Researcher: A phenylalanine is the lone aromatic residue in this largely helical site on the Na+-translocating membrane potential-generating system MpsC domain-containing protein from Nitrospirota.

The target sequence is: MSSGRTKGDMEAAMRTAVIKFEQEFMGRGPDDVKAFIVRDQVLIRLKGVLTPAERQLAKTADGIDMVKRLRQNLIAQGRDKLCEQISQITGVKATALFTDIDAQIGERVIVFALEKDLEALVR

The starting design, a 66-residue minibinder, is: SKLTEAEKERKIGEIVRKMLRQIQEFIDIMEKNGPKLSEEEKRQHKRELYRKLDEGYEEVEEVERQ

Folding the sequences together gives this model.
Amino acid sequence: MSSGRTKGDMEAAMRTAVIKFEQEFMGRGPDDVKAFIVRDQVLIRLKGVLTPAERQLAKTADGIDMVKRLRQNLIAQGRDKLCEQISQITGVKATALFTDIDAQIGERVIVFALEKDLEALVR
Amino acid sequence: SKLTEAEKERKIGEIVRKMLRQIQEFIDIMEKNGPKLSEEEKRQHKRELYRKLDEGYEEVEEVERQ
């Protein structure tokens, strides 16, 4: 579909989509997002994802666990929308989303599994 | 007149435990009722949770200043 798009153009579009997603579903945009196309996967790194209240909670082990559970619940609510956006941007179906958050450093990683090797398809 | 560090710790602990319960209540609602909730209803629950968490954080800051 995006026959003229480069790998970098797709990565930039995905960065923008993830920032918007974080703002809508998490109430706060991250400080930084980077997107990487690696074969049949897309890796997204997010930094600065926690609110001040969440950072306060994350000072204890119980708080770390609860912030992770909250964020897992929120991302699950938006999973299908985000996968659809990645599929539209790349032209390759995103079939799975894997994610985890480290509440102590306020960072998240998202990996999308794609049904084809996207890196082989881009120019 | 001003609070000892131990008194601050106890008060902050109480506030934090309340915030943790509020998160648990949100998760329980989403797991039990989520399939029946509209996207707008889910957003309203989320906004309410974060408002409550922000209030808790403001209470923690107030205790720290004493």

Modeller: The binder meets the site with two helices. Every structure and binding effect here is a prediction, not an experimental result.

Researcher: Each round builds on the current lead, initially the starting design. What comes of p.Gln24Ala with p.Leu53Arg?

Modeller: The pair is predicted to be strongly deleterious. Alanine cannot keep Gln24's hydrogen bond to target Arg69, and arginine puts a charge where Leu53 grazes target Ala53 and Leu70. No reliable bound arrangement emerges, and either mutation could be responsible.

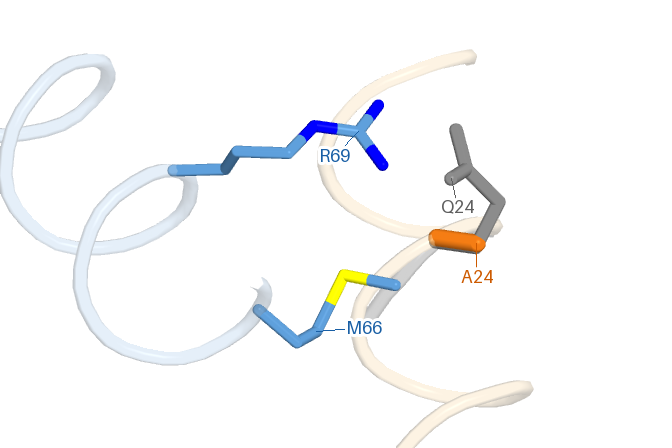
Mutation p.Gln24Ala is overlaid on the earlier pose, with the old side chain gray, the new one orange, and target Met66 and Arg69 blue. Each close-up shows one of several predicted models, with close polar atoms joined by dashes; a bond that most other predictions lack is treated as absent in the text.

Researcher: What about p.Tyr57Gln, in helix 2?

Modeller: It is predicted to be neutral and is not kept. Glutamine retains tyrosine's packing against target Pro52 and Ala53 but loses Gln56. New contacts may compensate: binder Met19 reaches Ala53, and binder Tyr50 hydrogen-bonds to the backbone of target Met26.

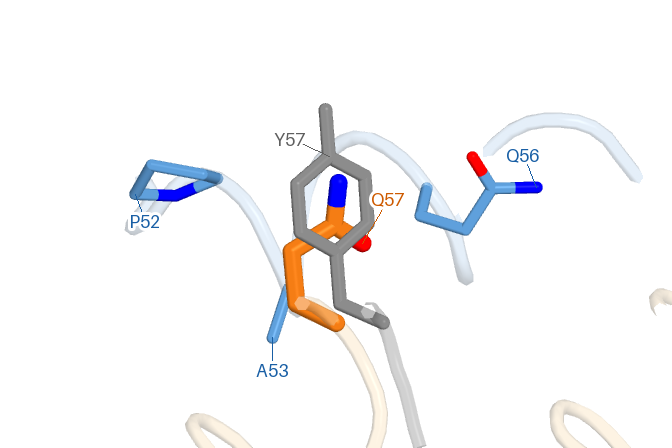
Mutation p.Tyr57Gln is shown with target Pro52, Ala53 and Gln56.

Researcher: And p.Ile12Met, in helix 1?

Modeller: Computed binding is about the same, so the lead stands. Isoleucine only brushes target Gln56, and methionine finds no lasting partner, suggesting a peripheral position.

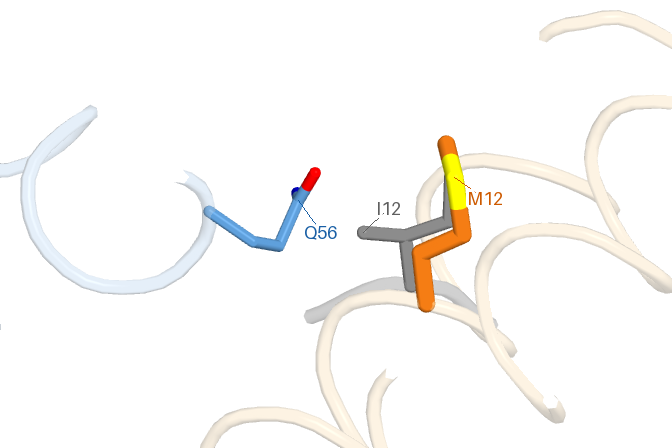
Mutation p.Ile12Met appears with target Gln56.

Researcher: How does p.Leu49Phe fare?

Modeller: Computed binding goes down. Either side chain rests on target Leu70, but with phenylalanine, binder Tyr50 loses its packing on target Thr51 and its hydrogen bond to Glu54, while binder Met30 leaves target Asn73. Despite gains elsewhere, the larger ring seems to unsettle the interface.

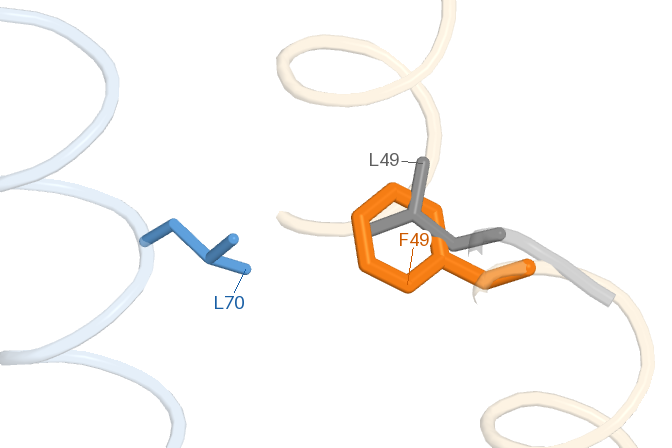
Mutation p.Leu49Phe is drawn with target Leu70.

Researcher: What does p.Ile27Leu do?

Modeller: It is predicted to be beneficial and gives the new lead. Leucine keeps isoleucine's packing against target Arg69 and adds Asn73, while binder Met19 gains target Ala53. Moving the branch away from the backbone probably suits both helix 1 and the facing surface.

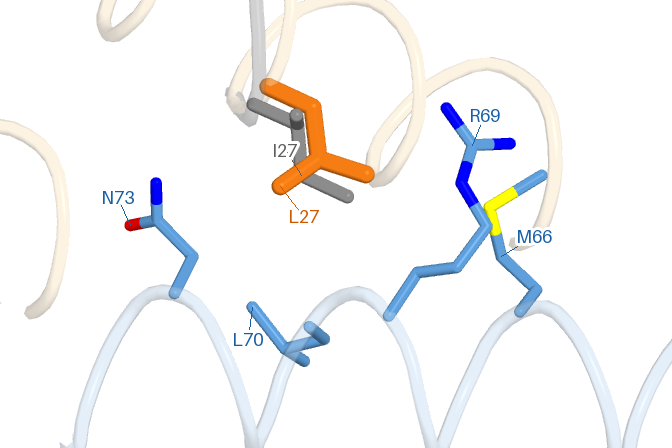
Mutation p.Ile27Leu is shown with target Met66, Arg69, Leu70 and Asn73.

Researcher: With Leu27 in place, what about p.Met30Ile?

Modeller: That variant is expected to be a weaker binder. Methionine lies against target Asn73, whereas isoleucine only skims Asn73 and Gln77, probably for lack of reach.

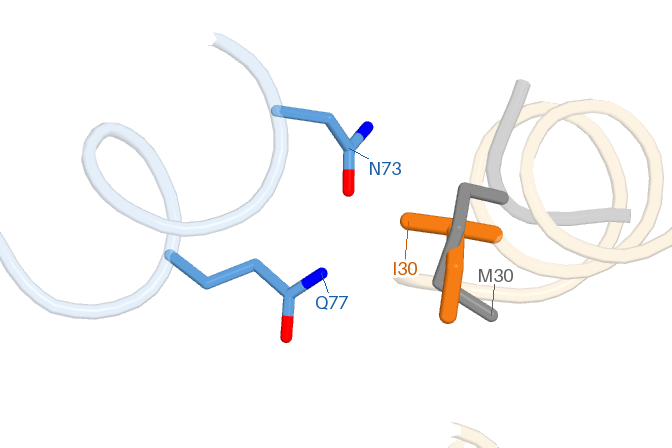
Mutation p.Met30Ile appears with target Asn73 and Gln77.

Researcher: And p.Val16Met together with p.Met30Val?

Modeller: Computed binding goes down sharply, with no dependable placement on the target. Val16 lightly touches target Gln56 and Leu57, where methionine may be too large, and valine at 30 may fall short of target Asn73. This round cannot separate those effects.

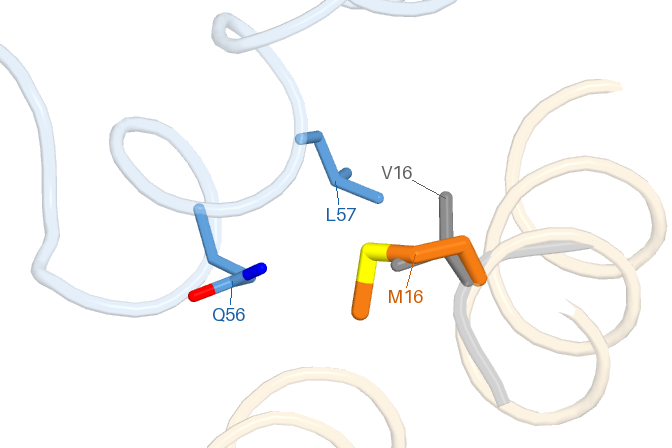
Mutation p.Val16Met is overlaid on the earlier pose with target Gln56 and Leu57.

Researcher: What happens with p.Ile23Arg?

Modeller: It is predicted to be strongly deleterious. Ile23 sits against the hydrophobic target residues Met66 and Leu70, and with arginine the complex becomes uncertain. Burying a long, charged side chain there is probably costly.

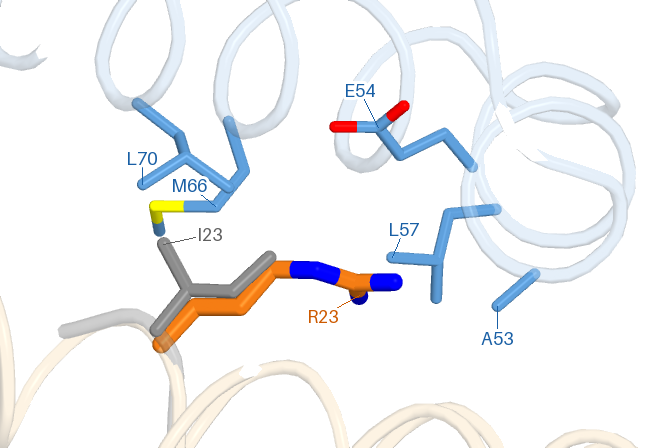
Mutation p.Ile23Arg is overlaid on the earlier pose with target Ala53, Glu54, Leu57, Met66 and Leu70.

Researcher: How about p.Met19Glu?

Modeller: Computed binding goes down. Methionine spans target Ala53 and Leu57, while glutamate keeps only Leu57. Binder Leu20 also loses Leu57, although binder Gln24 gains target Met66. A carboxylate seems poorly matched to this nonpolar patch.

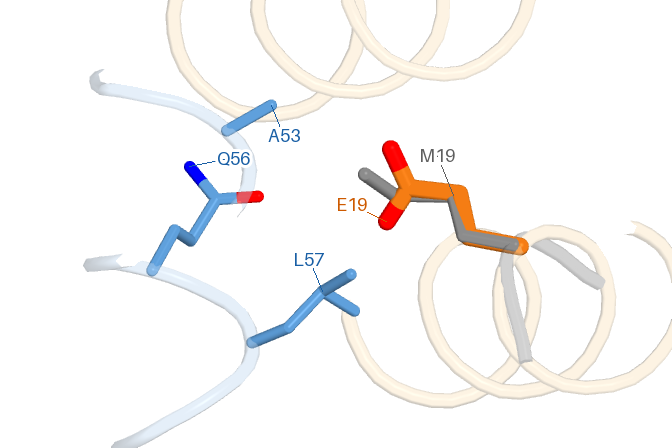
Mutation p.Met19Glu is drawn with target Ala53, Gln56 and Leu57.

Researcher: Over on helix 2, what does p.Lys42Tyr give?

Modeller: It is expected to be a much weaker binder. Tyrosine packs against target Gln77, which lysine hardly reaches, while binder Tyr50 loses target Thr51. These small changes do not explain so large a drop.

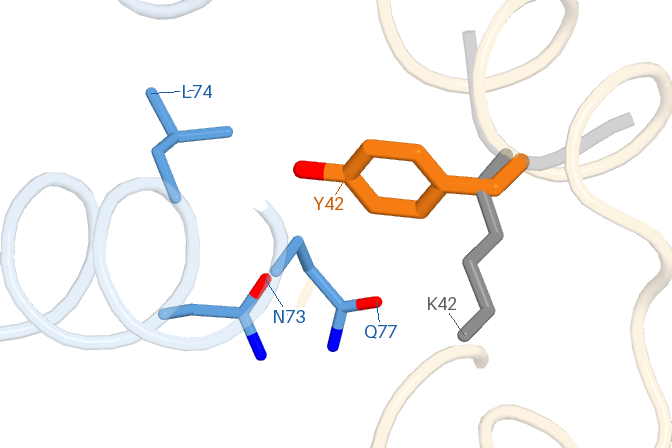
Mutation p.Lys42Tyr appears with target Asn73, Leu74 and Gln77.

Researcher: And p.Ile12His?

Modeller: This one is predicted to be neutral, so Ile12 stays. Histidine turns a glancing contact with target Gln56 into a hydrogen bond, but at the rim that may merely replace a bond to water.

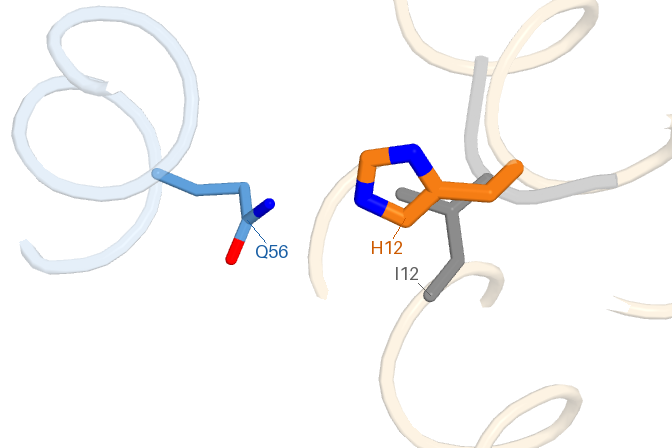
Mutation p.Ile12His is shown with target Gln56.

Researcher: What is the effect of p.Tyr50Leu?

Modeller: It is predicted to be deleterious. Tyrosine nestles against target Thr51, Glu54 and Leu74 and hydrogen-bonds to Glu54. Leucine merely grazes target Met26 and Gly27, and binder Lys46 loses its hydrogen bond to the backbone of target Phe25. This partly polar spot appears to suit a long ring with a hydroxyl tip.

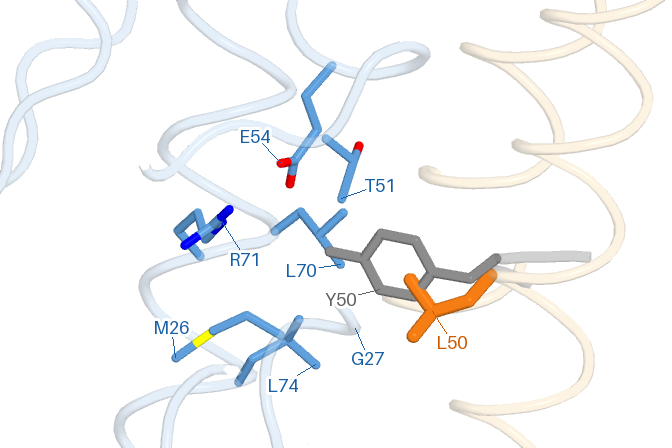
Mutation p.Tyr50Leu is drawn with target residues including Met26, Gly27, Thr51, Glu54 and Leu74.

Researcher: What about p.Val16Leu with p.Ile23Val?

Modeller: Computed binding goes down steeply, and no trustworthy pose remains. Leucine adds bulk near target Gln56 and Leu57, while valine trims the side chain that covers target Met66 and Leu70. The pair alone cannot show which matters.

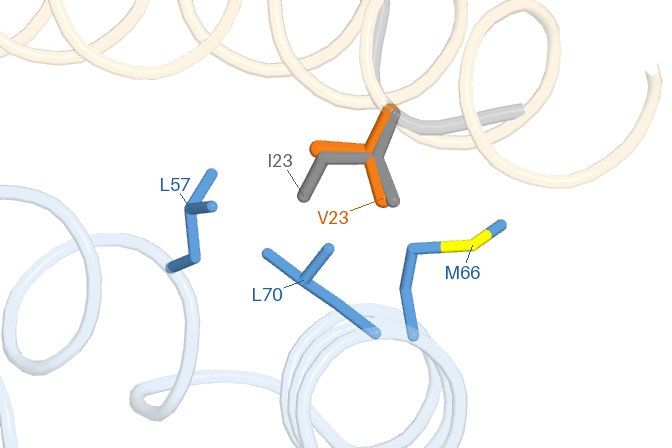
Mutation p.Ile23Val is overlaid on the earlier pose with target Leu57, Met66 and Leu70.

Researcher: How does p.Met19Ile compare with the current lead?

Modeller: It is expected to be a far weaker binder. Isoleucine holds target Leu57 but loses Ala53, and binder Lys46 loses its bond to the target Phe25 backbone. Hydrophobicity alone seems insufficient here; methionine's slender, flexible shape may matter too.

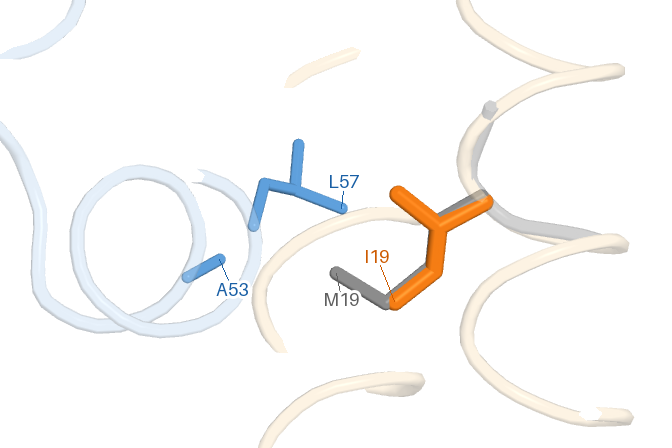
Mutation p.Met19Ile appears with target Ala53 and Leu57.

Researcher: And p.Phe26Trp?

Modeller: Computed binding hardly moves, and Phe26 stays. Both rings cover target Leu70 and Leu74, and tryptophan adds Asn73. There seems to be room for the larger ring but little reward.

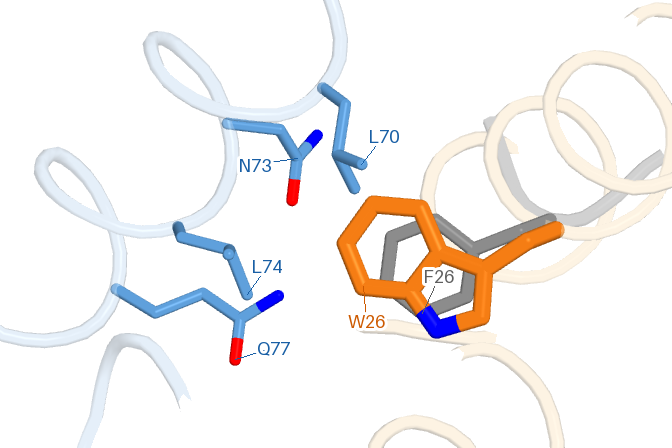
Mutation p.Phe26Trp is shown with target Leu70, Asn73, Leu74 and Gln77.

Researcher: What does p.Val16Leu do alone?

Modeller: It is predicted to be strongly deleterious. Like valine, leucine only brushes target Gln56 and Leu57, but binder Val60 loses its packing on Gln56. Extra bulk may shift the helices, though the contacts say little. This mutation could account for the earlier paired result, leaving p.Ile23Val unresolved.

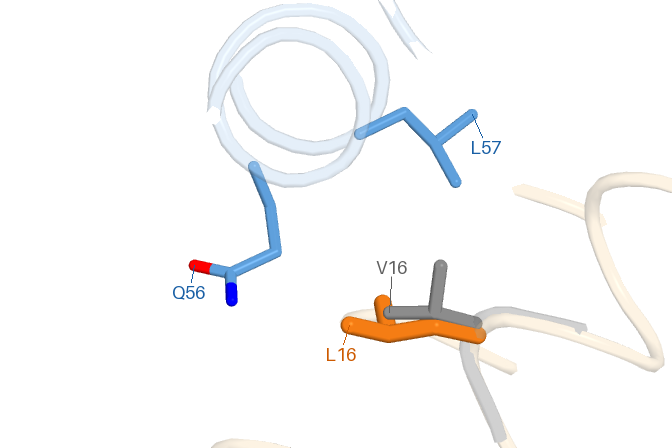
Mutation p.Val16Leu is drawn with target Gln56 and Leu57.

Researcher: How does p.Tyr57Gln fare on the current lead?

Modeller: Computed binding goes up, and the mutation is carried forward. Glutamine now keeps tyrosine's packing on target Pro52, Ala53 and Gln56. Binder Tyr50 gains target Gly27, while binder Lys46 loses its bond to the target Phe25 backbone. The same mutation is predicted to be neutral without Leu27, so its value appears to depend on the background, perhaps through retaining Gln56.

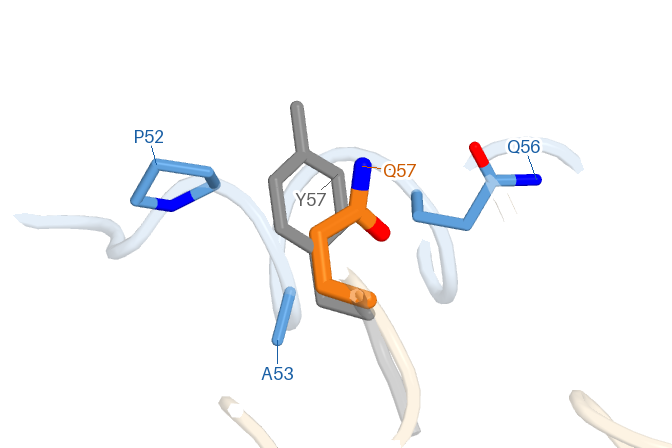
Mutation p.Tyr57Gln appears with target Pro52, Ala53 and Gln56.

Researcher: What about p.Leu27Tyr?

Modeller: That is predicted to be strongly deleterious. Leucine fits against target Arg69 and Asn73, whereas the tyrosine variant cannot be placed reliably. Its ring is probably too large for the gap.

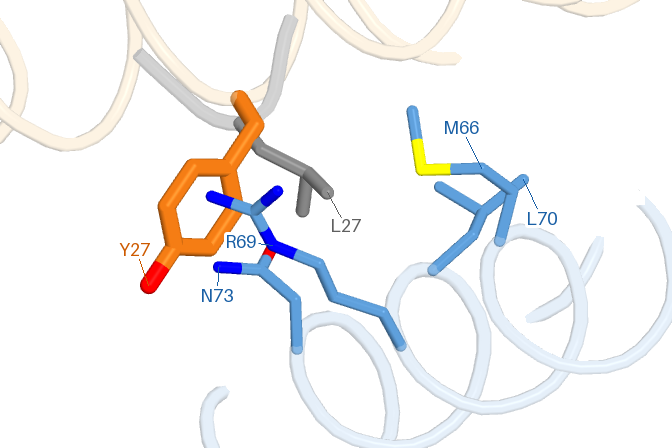
Mutation p.Leu27Tyr is overlaid on the earlier pose with target Met66, Arg69, Leu70 and Asn73.

Researcher: And p.Glu39Met together with p.Arg43His?

Modeller: The variant is expected to be a stronger binder and becomes the lead. On helix 2, Glu39 has no steady partner and Arg43 scarcely meets target Glu24. Now Met39 and His43 both lie against target Phe25, and His43 also packs against and hydrogen-bonds to Glu24. Binder Lys46 gains target Met26, while binder Tyr50 loses target Gly27. Covering the phenylalanine plausibly helps, but neither mutation can be credited alone.

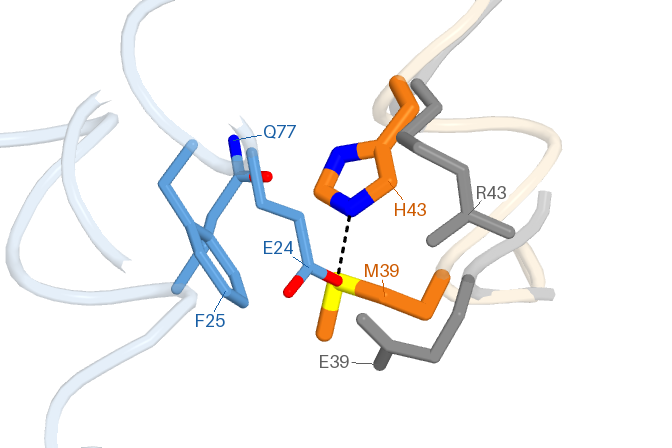
Mutations p.Arg43His and p.Glu39Met are shown with target Glu24, Phe25 and Gln77.

Researcher: Which design ranks highest overall?

Modeller: The one carrying p.Ile27Leu, p.Glu39Met, p.Arg43His and p.Tyr57Gln. It has a confidently modelled interface and is expected to be a much stronger binder than the start.

Its sequence is: SKLTEAEKERKIGEIVRKMLRQIQEFLDIMEKNGPKLSMEEKHQHKRELYRKLDEGQEEVEEVERQ

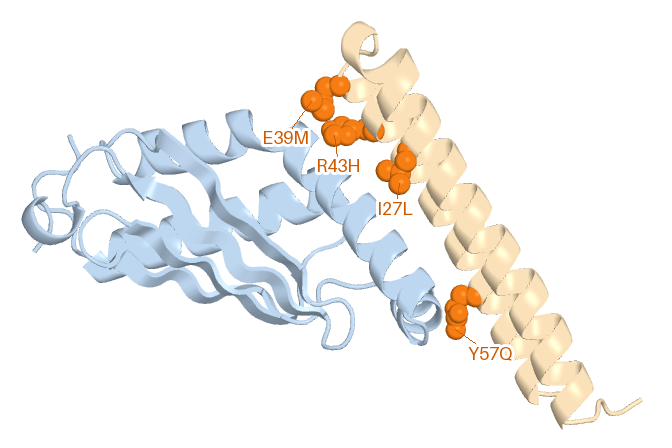
The final complex shows the target in pale blue and the binder in pale orange, with side chains that differ from the start as orange spheres.

Researcher: So what does this target want from a binder?

Modeller: The predictions favor a closely fitted hydrophobic stripe on helix 1, with binder Met19, Leu20, Ile23 and Phe26 covering target Ala53, Leu57, Met66, Leu70 and Leu74. Tryptophan also serves at 26. Leucine at 27 and a long methionine at 30 extend the stripe to target Asn73. Binder Gln24 hydrogen-bonds to target Arg69, though its own contribution is not isolated.

On helix 2, they favor leucine at 49 against target Leu70, and tyrosine at 50, which in the final design hydrogen-bonds to target Glu54 and Arg71. They also favor glutamine at 57 when Leu27 is present, and Met39 with His43 over target Phe25.

They argue against glutamate or isoleucine at binder position 19, arginine at 23, isoleucine at 30, leucine at 16 or 50, tyrosine at 27 or 42, and phenylalanine at 49. Shape appears to matter as much as hydrophobicity, and an added contact does not by itself raise computed binding.